Researcher: A tyrosine in a loop, between a glycine and a glutamine, is the landmark of this site on a G5P family DNA-binding protein from Vibrio. The binder is a nanobody, numbered sequentially rather than by an antibody scheme.

The target sequence is: MLVIEVAPEDVKVTTRIIPARGDNPARTVYDQTVLFRMGGRSIIESRLSHDSENDRLEAGLYTLDGSSYQINNFGGAELKKGYQQTIIPLKQAIAPFMNSLK

The starting nanobody is: EVQLVESGGGLVQPGGSLRLSCAASGFTIDDYRMAWFRQAPGKEREFVAESRKGRSPNYGASVVGRFTMSRDDSKNTVYLQMNSLRAEDTAVYYCAARDLSIFSDYFDYWGQGTLVTVSS

Predicted starting complex, target first:
């Protein structure tokens, strides 16, 4: 299971200016460091860019909601494109299944 | 060919309401971040609202609580409901689209704009 971790020190966001270009005004985006806990020994530090400070993740453990995956024409499970993926709290993701884990 | 066509602008009194529409053609809005911007005379273009499928909209600080953005996928159209209008809301309102399937931070498609005038 993919686990995404936001450490307490990583709740903060770093602002970054996207410069104006043509009809586009300058925009501020909000970068947040997260850890992707890939299976085995792999832990990858990555960056989430938010268009609003209100989109930042609180400290905790997260995963991808099942809606982030699709079944292809050959019956294989595959990840959707990044913009179609939804990060949810890990507790929320497992809560419906806790009774079935007995 | 990609096109964005705004409509619904006009003259309205302070405290009034107005609903803008942006009809998209040449693409489906599902894979796009749709946005509203506005530009008053002599001012820089200002972010108003944005929407992407499956997410709550985000709003500029000057309009939060008064404006509501929505989508109608069956009509390939986005809307901006503007309530409690003020004189400072007077501007040309632009619909814009950013393709989320490519790595770009910029809105590449823009409508021609629709004028909203808030005056007594």
């Amino acid at each position: 299971m993919l686990v995404i971790e936001v450490a307490p020190e990583d709740v903060k966001v770093t602002t970054r200016i996207i410069p104006a270009r043509g009809d586009n005004p300058a925009r501020t985006v909000y970068d947040q460091t997260v850890l992707f806990r890939m299976g085995g020994r792999s832990i990858i530090e990555s960056r989430l860019s938010h268009d609003s400070e209100n989109d930042r993740l609180e400290a905790g453990l997260y995963t991808l909601d099942g809606s982030s995956y699709q079944i292809n024409n050959f019956g294989g499970a595959e990840l959707k494109k990044g913009y179609q993926q939804t990060i949810i709290p890990l507790k929320q993701a497992i809560a419906p299944f806790m009774n079935s884990l007995k | 060919e990609v096109q964005l066509v705004e409509s619904g602008g006009g003259l309205v009194q302070p405290g009034g309401s107005l609903r803008l529409s942006c009809a998209a053609s040449g693409f489906t809005i599902d894979d796009y971040r749709m946005a509203w911007f506005r530009q008053a005379p002599g001012k820089e273009r200002e972010f108003v609202a944005e929407s992407r499928k499956g997410r709550s909209p985000n709003y500029g600080a000057s309009v939060v609580g008064r404006f509501t953005m929505s989508r109608d996928d069956s009509k390939n159209t986005v809307y901006l409901q503007m309530n409690s209008l003020r004189a400072e809301d007077t501007a040309v309102y632009y619909c814009a689209a950013r393709d989320l399937s490519i790595f770009s931070d910029y809105f590449d498609y823009w409508g021609q704009g629709t004028l909203v005038t808030v005056s007594s």

How do they meet?

Modeller: Every structure and outcome here is computed, and none is confirmed by experiment. The binder's CDR3 loop reaches from that tyrosine, target Tyr83, to the target stretch between Ile18 and Arg27. Binder Arg33 and Arg98 form salt bridges with target Asp51, while the framework rests against target Asp23, Asn24 and Pro25.

Researcher: The first round combines p.Arg52Leu and p.Arg55Ser in CDR2 with p.Leu100Trp in CDR3. What happens?

Modeller: The set is expected to hurt, so the starting design stays. Originally, binder Arg52 hydrogen-bonds to the backbone of target Tyr83, binder Leu100 packs against that tyrosine, and binder Arg55 grazes target Gln85. The variant cannot be placed reliably, and no single substitution can be blamed.

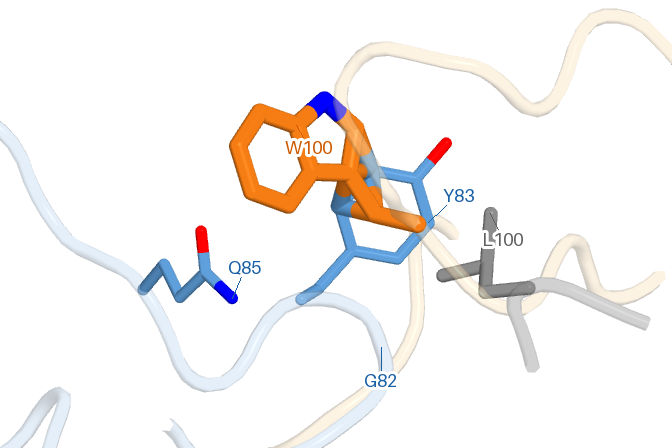
Binder p.Leu100Trp is shown with the old side chain gray, the new one orange, and target Gly82, Tyr83 and Gln85 blue. Each close-up shows one of several predicted models, with close polar atoms joined by dashes; a bond that most other predictions lack is treated as absent in the text.

Researcher: What about p.Ile102Val, p.Phe103Tyr and p.Ser104Asp, all in CDR3?

Modeller: Together they are predicted to be helpful, giving the best design so far. None of the old residues holds a steady contact. Now binder Tyr103 lies against target Gly82 and Tyr83 and hydrogen-bonds to the glycine's backbone, while its substituted neighbours make only glancing contact. Target Tyr83 also gains hydrogen bonds with binder Leu100 and Asp105, though it loses binder Asp31. The new tyrosine is a plausible contributor, but this round doesn't isolate it.

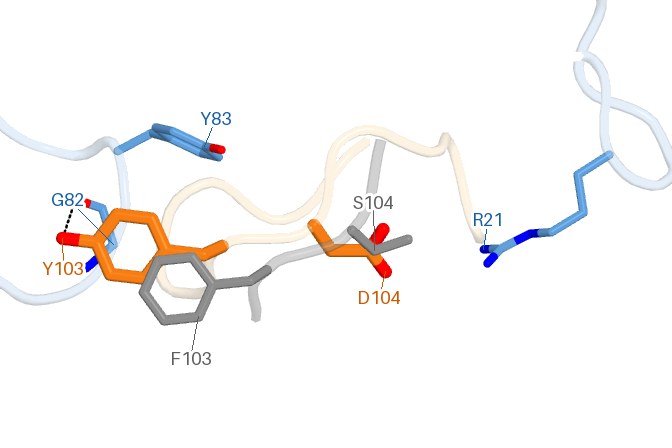
Binder p.Phe103Tyr and p.Ser104Asp appear with target Arg21, Gly82 and Tyr83.

Researcher: And p.Arg33Leu in CDR1, with p.Asp104Ser restoring the serine?

Modeller: This pair is expected to help, and both are carried forward. Binder Leu33 gives up the salt bridge and only brushes target Asp51, and position 104 remains peripheral. Binder Arg45 gains contact with target Asp23 and Pro25, while binder Tyr103 and Asp105 lose their hydrogen bonds to target Gly82 and Tyr83. These mixed changes don't clearly explain the gain.

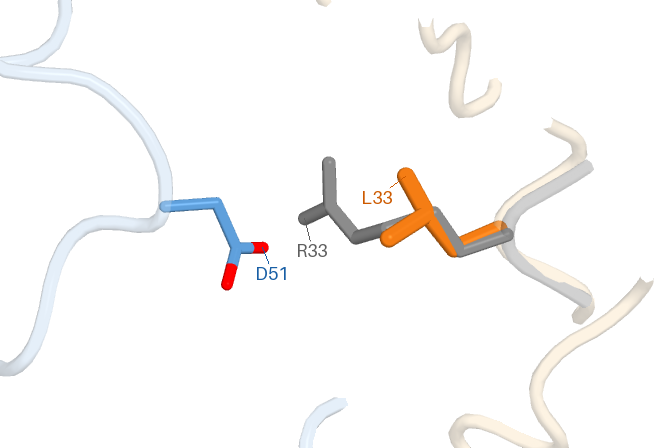
Binder p.Arg33Leu is drawn beside target Asp51.

Researcher: How do p.Arg52Thr and p.Ser101Phe fare?

Modeller: They are predicted to be very harmful and are dropped. Threonine may be too short to replace binder Arg52's bond to the target Tyr83 backbone. Phenylalanine may crowd target Lys81, Gly82 and Gln84, which binder Ser101 only skims. Without a dependable pose, both ideas remain guesses.

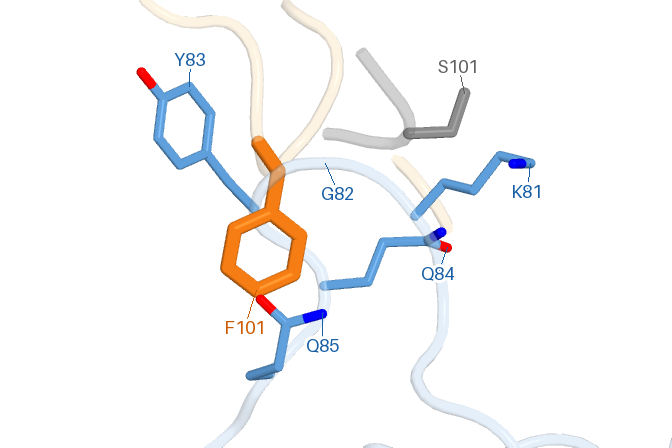
Binder p.Ser101Phe is laid onto the earlier design's pose beside target Lys81 through Gln85.

Researcher: What does p.Ser101Asp do alone?

Modeller: It is expected to hurt, so serine stays. The aspartate turns a light touch on target Gln84 into a hydrogen bond, and binder Tyr103 regains its bond to target Gly82. The contacts don't account for the loss, though drawing a charge out of water could carry a cost.

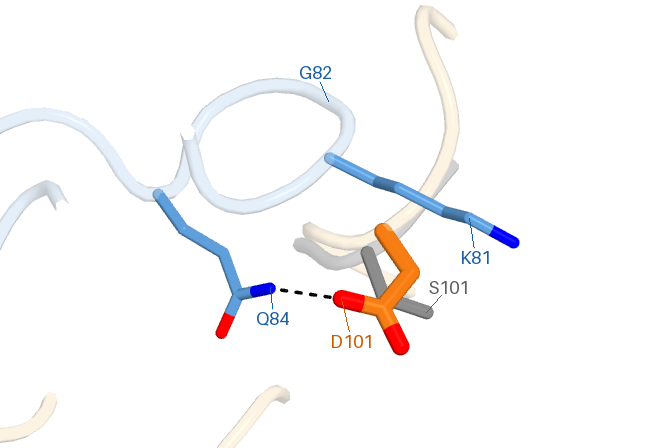
Binder p.Ser101Asp is shown with target Lys81, Gly82 and Gln84.

Researcher: What comes of p.Asp31Tyr in CDR1 with p.Val102Met and p.Phe107Asn in CDR3?

Modeller: That combination is expected to hurt badly and is set aside. Binder Asp31 and Val102 sit at the fringe of the target's Tyr83 loop, whereas binder Phe107 leans on target Arg27 and bonds through its backbone to target Asn24. Losing a ring against arginine could matter, but the variant's placement is too uncertain to tell.

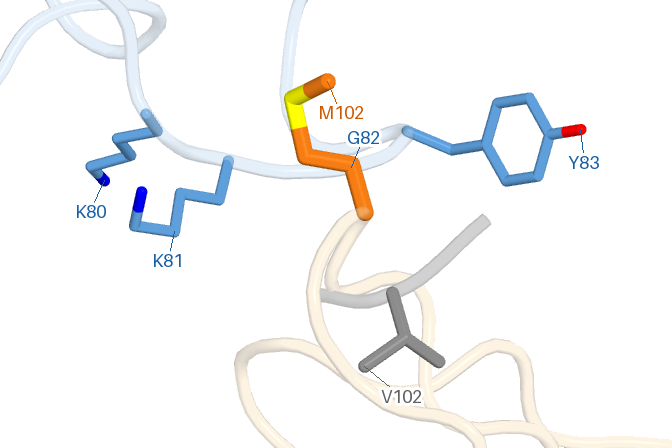
Binder p.Val102Met is overlaid on the earlier design's pose with target Lys80 through Tyr83.

Researcher: Does p.Glu50Asp, in CDR2, change anything?

Modeller: It is predicted to be harmless but no better, so glutamate remains. Binder Glu50 sits near the like charges of target Asp51 and Asp55. The shorter aspartate is clear of Asp55 but still close to Asp51, so some repulsion presumably persists.

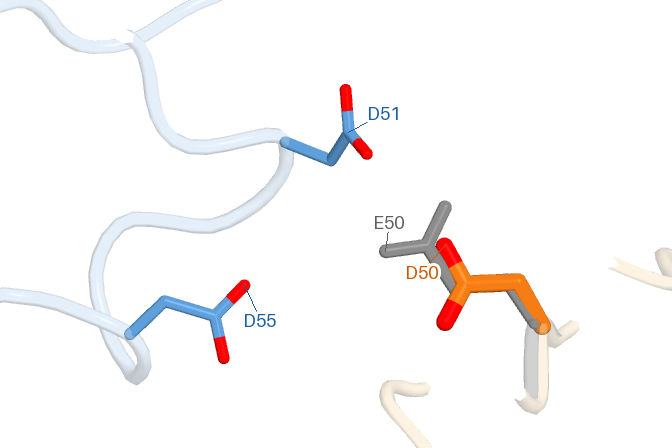
Binder p.Glu50Asp appears with target Asp51 and Asp55.

Researcher: How about p.Leu33Pro together with p.Arg98Asn?

Modeller: The pair is predicted to be very harmful, and neither is kept. Binder Leu33 hardly meets target Asp51, but binder Arg98 forms a salt bridge with it, which neutral asparagine cannot do. Proline might also distort CDR1. No trustworthy pose emerges, and the effects can't be separated.

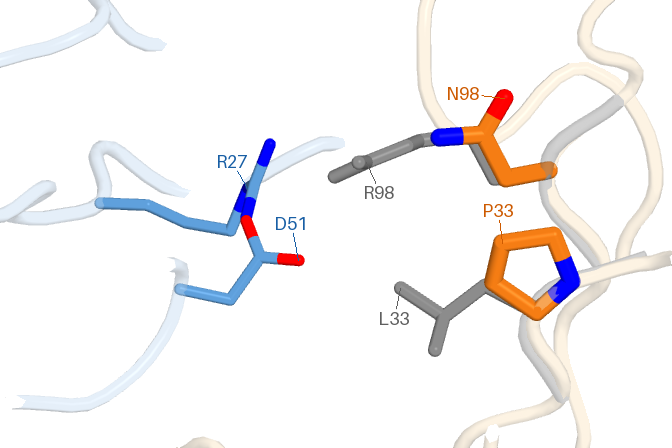
Binder p.Arg98Asn and p.Leu33Pro are laid onto the earlier design's pose near target Arg27 and Asp51.

Researcher: And p.Arg55Tyr with p.Tyr106His?

Modeller: These are expected to hurt greatly, so both are discarded. Binder Arg55 only grazes target Gln85, but binder Tyr106 nestles against target Ile18, Arg21 and Asn24 and hydrogen-bonds to the backbone of target Pro19. A smaller, more polar histidine may cover that patch poorly, although the variant has no reliable placement to confirm it.

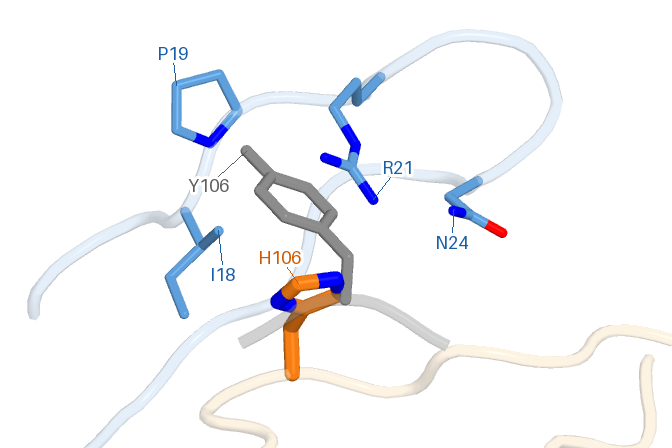
Binder p.Tyr106His is drawn with target Ile18, Pro19, Arg21 and Asn24.

Researcher: What about p.Tyr106Phe by itself?

Modeller: That is predicted to be harmless, with no gain, and tyrosine stays. Phenylalanine keeps the packing against target Ile18, Arg21 and Asn24 but loses the bond to target Pro19. This suggests that the ring matters here and the hydroxyl is dispensable.

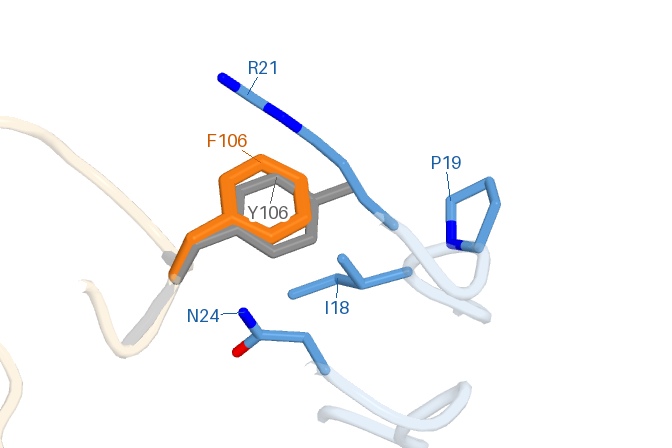
Binder p.Tyr106Phe is shown among target Ile18, Pro19, Arg21 and Asn24.

Researcher: How does p.Arg98Tyr, at the start of CDR3, turn out?

Modeller: It is predicted to be harmful, so arginine is retained. Tyrosine removes a like charge near target Arg27, but it forfeits the salt bridge to target Asp51 and only brushes target Arg27 and Tyr83. Binder Phe107 also loses its packing against that arginine. The salt bridge seems worth the nearby repulsion.

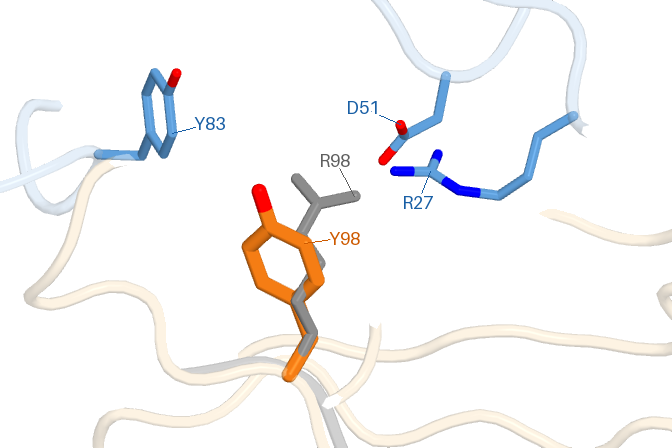
Binder p.Arg98Tyr appears with target Arg27, Asp51 and Tyr83.

Researcher: What follows from p.Leu100Phe?

Modeller: It is expected to hurt severely, and leucine stays. Binder Leu100 shares a backbone-to-backbone hydrogen bond with target Tyr83. Phenylalanine presses against target Tyr83 and Gln84, but that bond disappears, as does binder Phe107's packing against target Arg27. The bulkier side chain probably shifts CDR3, which would show how a side chain can govern a main-chain contact.

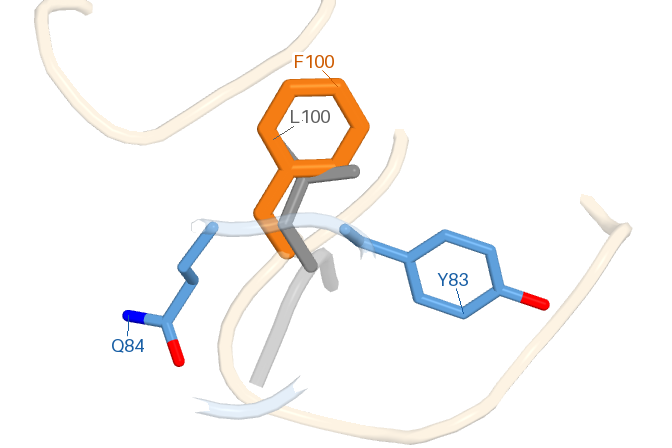
Binder p.Leu100Phe is drawn beside target Tyr83 and Gln84.

Researcher: Take p.Tyr103Gly with p.Phe107Arg. What is the effect?

Modeller: They are predicted to be very harmful and go no further. Glycine removes the ring lying on target Gly82 and Tyr83, while arginine puts a positive charge where a ring meets target Arg27. Either could be responsible, and the variant finds no convincing position on the target.

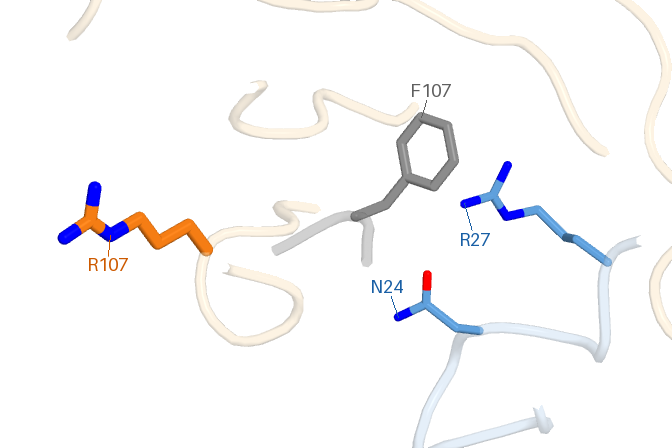
Binder p.Phe107Arg is overlaid on the earlier design's pose with target Asn24 and Arg27.

Researcher: And p.Tyr103Phe, returning to the starting residue?

Modeller: The reversal is expected to hurt, so tyrosine is kept. Binder Tyr103 rests on target Gly82 and Tyr83, whereas phenylalanine makes no lasting contact. Unlike at binder position 106, the hydroxyl appears to help seat the ring, even though it shows no steady hydrogen bond to the target in the best design so far.

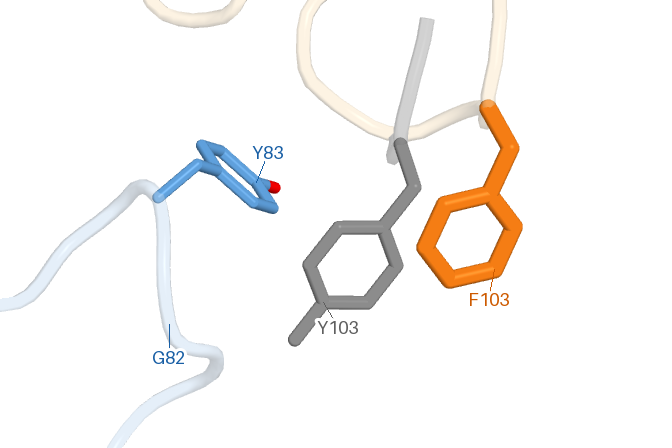
Binder p.Tyr103Phe is shown with target Gly82 and Tyr83.

Researcher: What does p.Ser101Gln bring?

Modeller: It is predicted to be harmless, without displacing serine. Glutamine packs against target Gln84, which serine only skims, and binder Arg55 and Asp105 gain hydrogen bonds to target Gln85 and Tyr83, respectively. The extra contacts bring no clear benefit, perhaps because ordering a flexible side chain has its own cost.

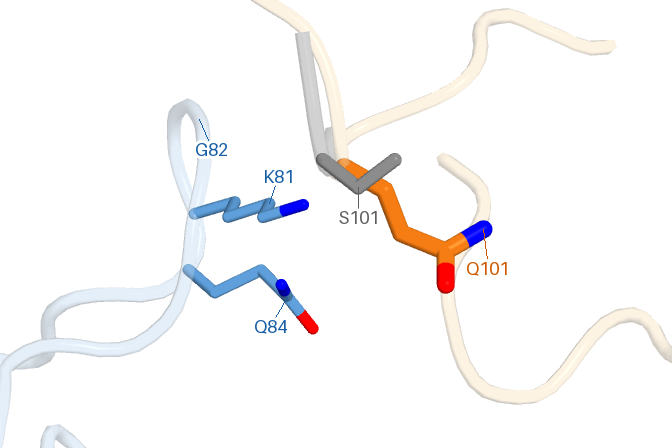
Binder p.Ser101Gln appears with target Lys81, Gly82 and Gln84.

Researcher: How does p.Tyr103Thr compare?

Modeller: Threonine is predicted to be harmful and isn't adopted. It loses the tyrosine's hold on target Gly82 and Tyr83. Binder Asp31 and Ser101 now meet target Tyr83, but binder Leu100 loses its backbone bond there. A hydroxyl on a short side chain apparently isn't enough.

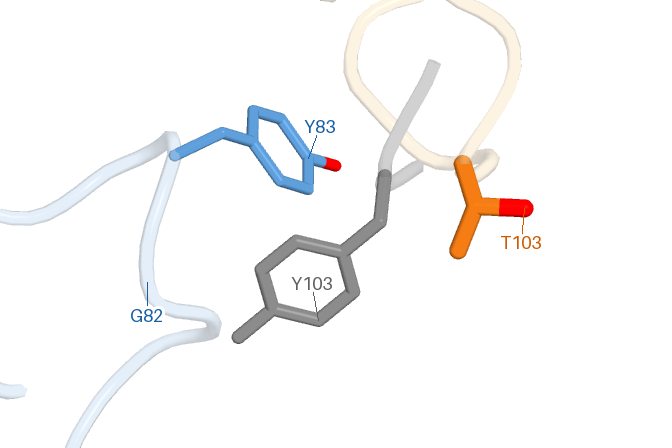
Binder p.Tyr103Thr is drawn with target Gly82 and Tyr83.

Researcher: What happens with p.Asp105Phe, also in CDR3?

Modeller: It is expected to help, and the variant becomes the best design so far. Aspartate touches target Ile18 and makes a backbone hydrogen bond to target Arg27. Phenylalanine gives up that bond but spans target Ile18, Val29, Ser49 and Tyr83, a largely nonpolar patch that probably suits a ring better than a charge. Binder Glu50 also gains a salt bridge with target Arg27, and binder Ser101 a backbone bond with target Gly82.

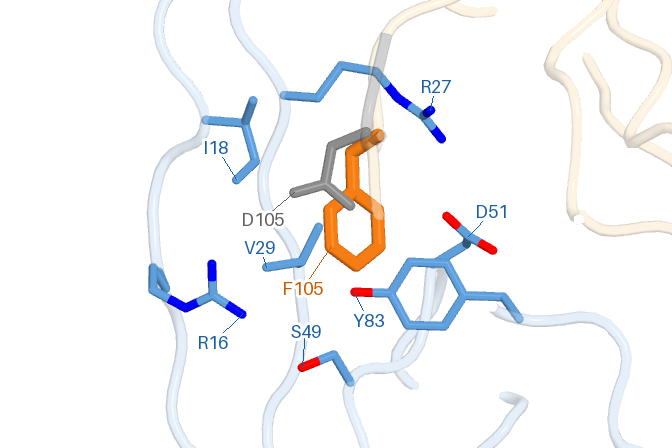
Binder p.Asp105Phe is shown with target residues including Ile18, Arg27, Val29, Ser49 and Tyr83.

Researcher: What about p.Val102Thr, p.Tyr103Pro and p.Phe105Tyr together?

Modeller: They are expected to hurt a great deal, and none is kept. Binder Thr102 stays as peripheral as valine, and binder Tyr105 preserves the ring's packing while adding hydrogen bonds to target Ser49 and Tyr83. Binder Pro103 trades ring packing for a backbone bond to target Tyr83, and binder Ser101 loses its bond to target Gly82. Proline is a reasonable suspect given the other results at that position, but it isn't isolated.

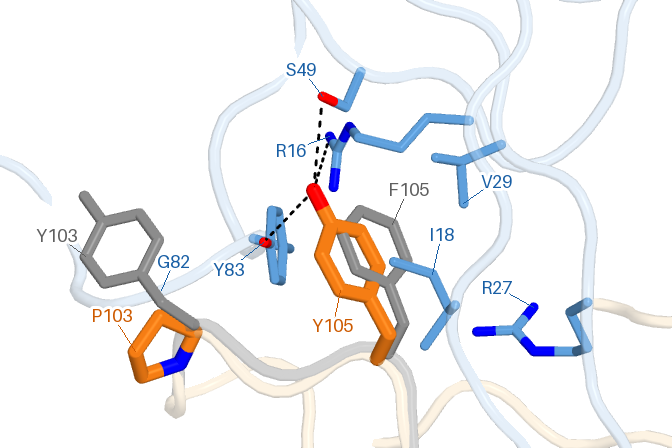
Binder p.Phe105Tyr and p.Tyr103Pro appear with target residues including Ile18, Val29, Ser49, Gly82 and Tyr83.

Researcher: And p.Tyr103Gln?

Modeller: It is predicted to be very harmful, so tyrosine remains. Glutamine makes no steady contact, and the backbone bonds from binder Leu100 and Ser101 to target Tyr83 and Gly82 vanish. The tyrosine's packing may brace this whole stretch of CDR3 against the target loop.

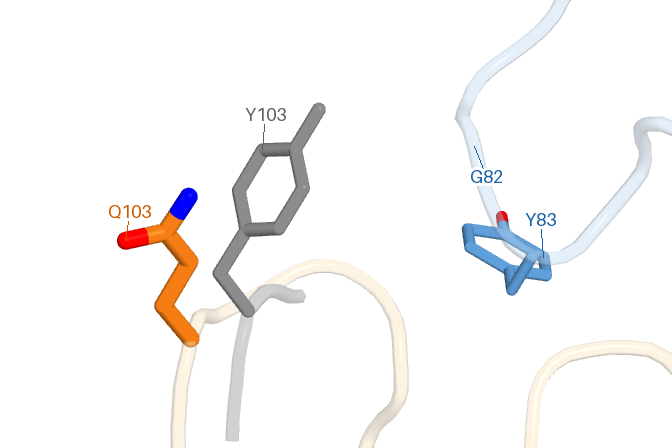
Binder p.Tyr103Gln is drawn beside target Gly82 and Tyr83.

Researcher: Which design comes out best overall?

Modeller: The one carrying p.Arg33Leu, p.Ile102Val, p.Phe103Tyr and p.Asp105Phe. It is predicted to be far better than the start, with moderate confidence in its modelled interface.

Its sequence is: EVQLVESGGGLVQPGGSLRLSCAASGFTIDDYLMAWFRQAPGKEREFVAESRKGRSPNYGASVVGRFTMSRDDSKNTVYLQMNSLRAEDTAVYYCAARDLSVYSFYFDYWGQGTLVTVSS

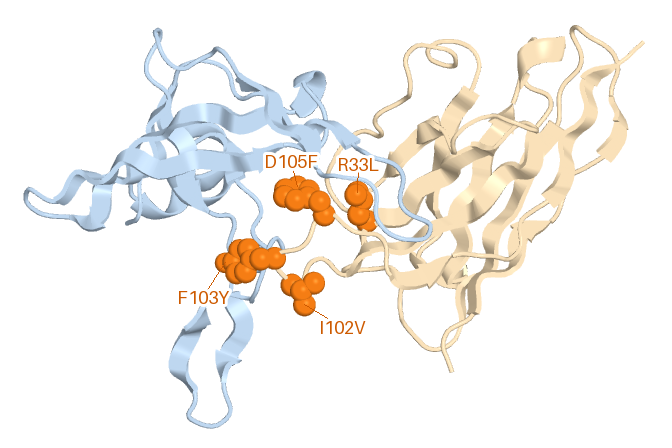
The whole final complex shows the target pale blue, the binder pale orange, and side chains that differ from the start as orange spheres.

Researcher: So what does this target want from a binder?

Modeller: The predictions favor an aromatic CDR3. That means tyrosine specifically at binder position 103, against target Gly82 and Tyr83, and phenylalanine at 105, over the patch around target Ile18 and Val29. Either ring serves at binder position 106. Binder Leu100 is favored for preserving the backbone pairing with target Tyr83, and binder Arg98 for its charge opposite target Asp51. Binder Phe107 and Arg52 look worth keeping too, though they change only alongside other residues.

The predictions disfavor a bulky ring at binder position 100, aspartate at 101, and replacing binder Arg98 or Tyr103. Added hydrogen bonds alone are a poor guide, since several variants gain them without improving.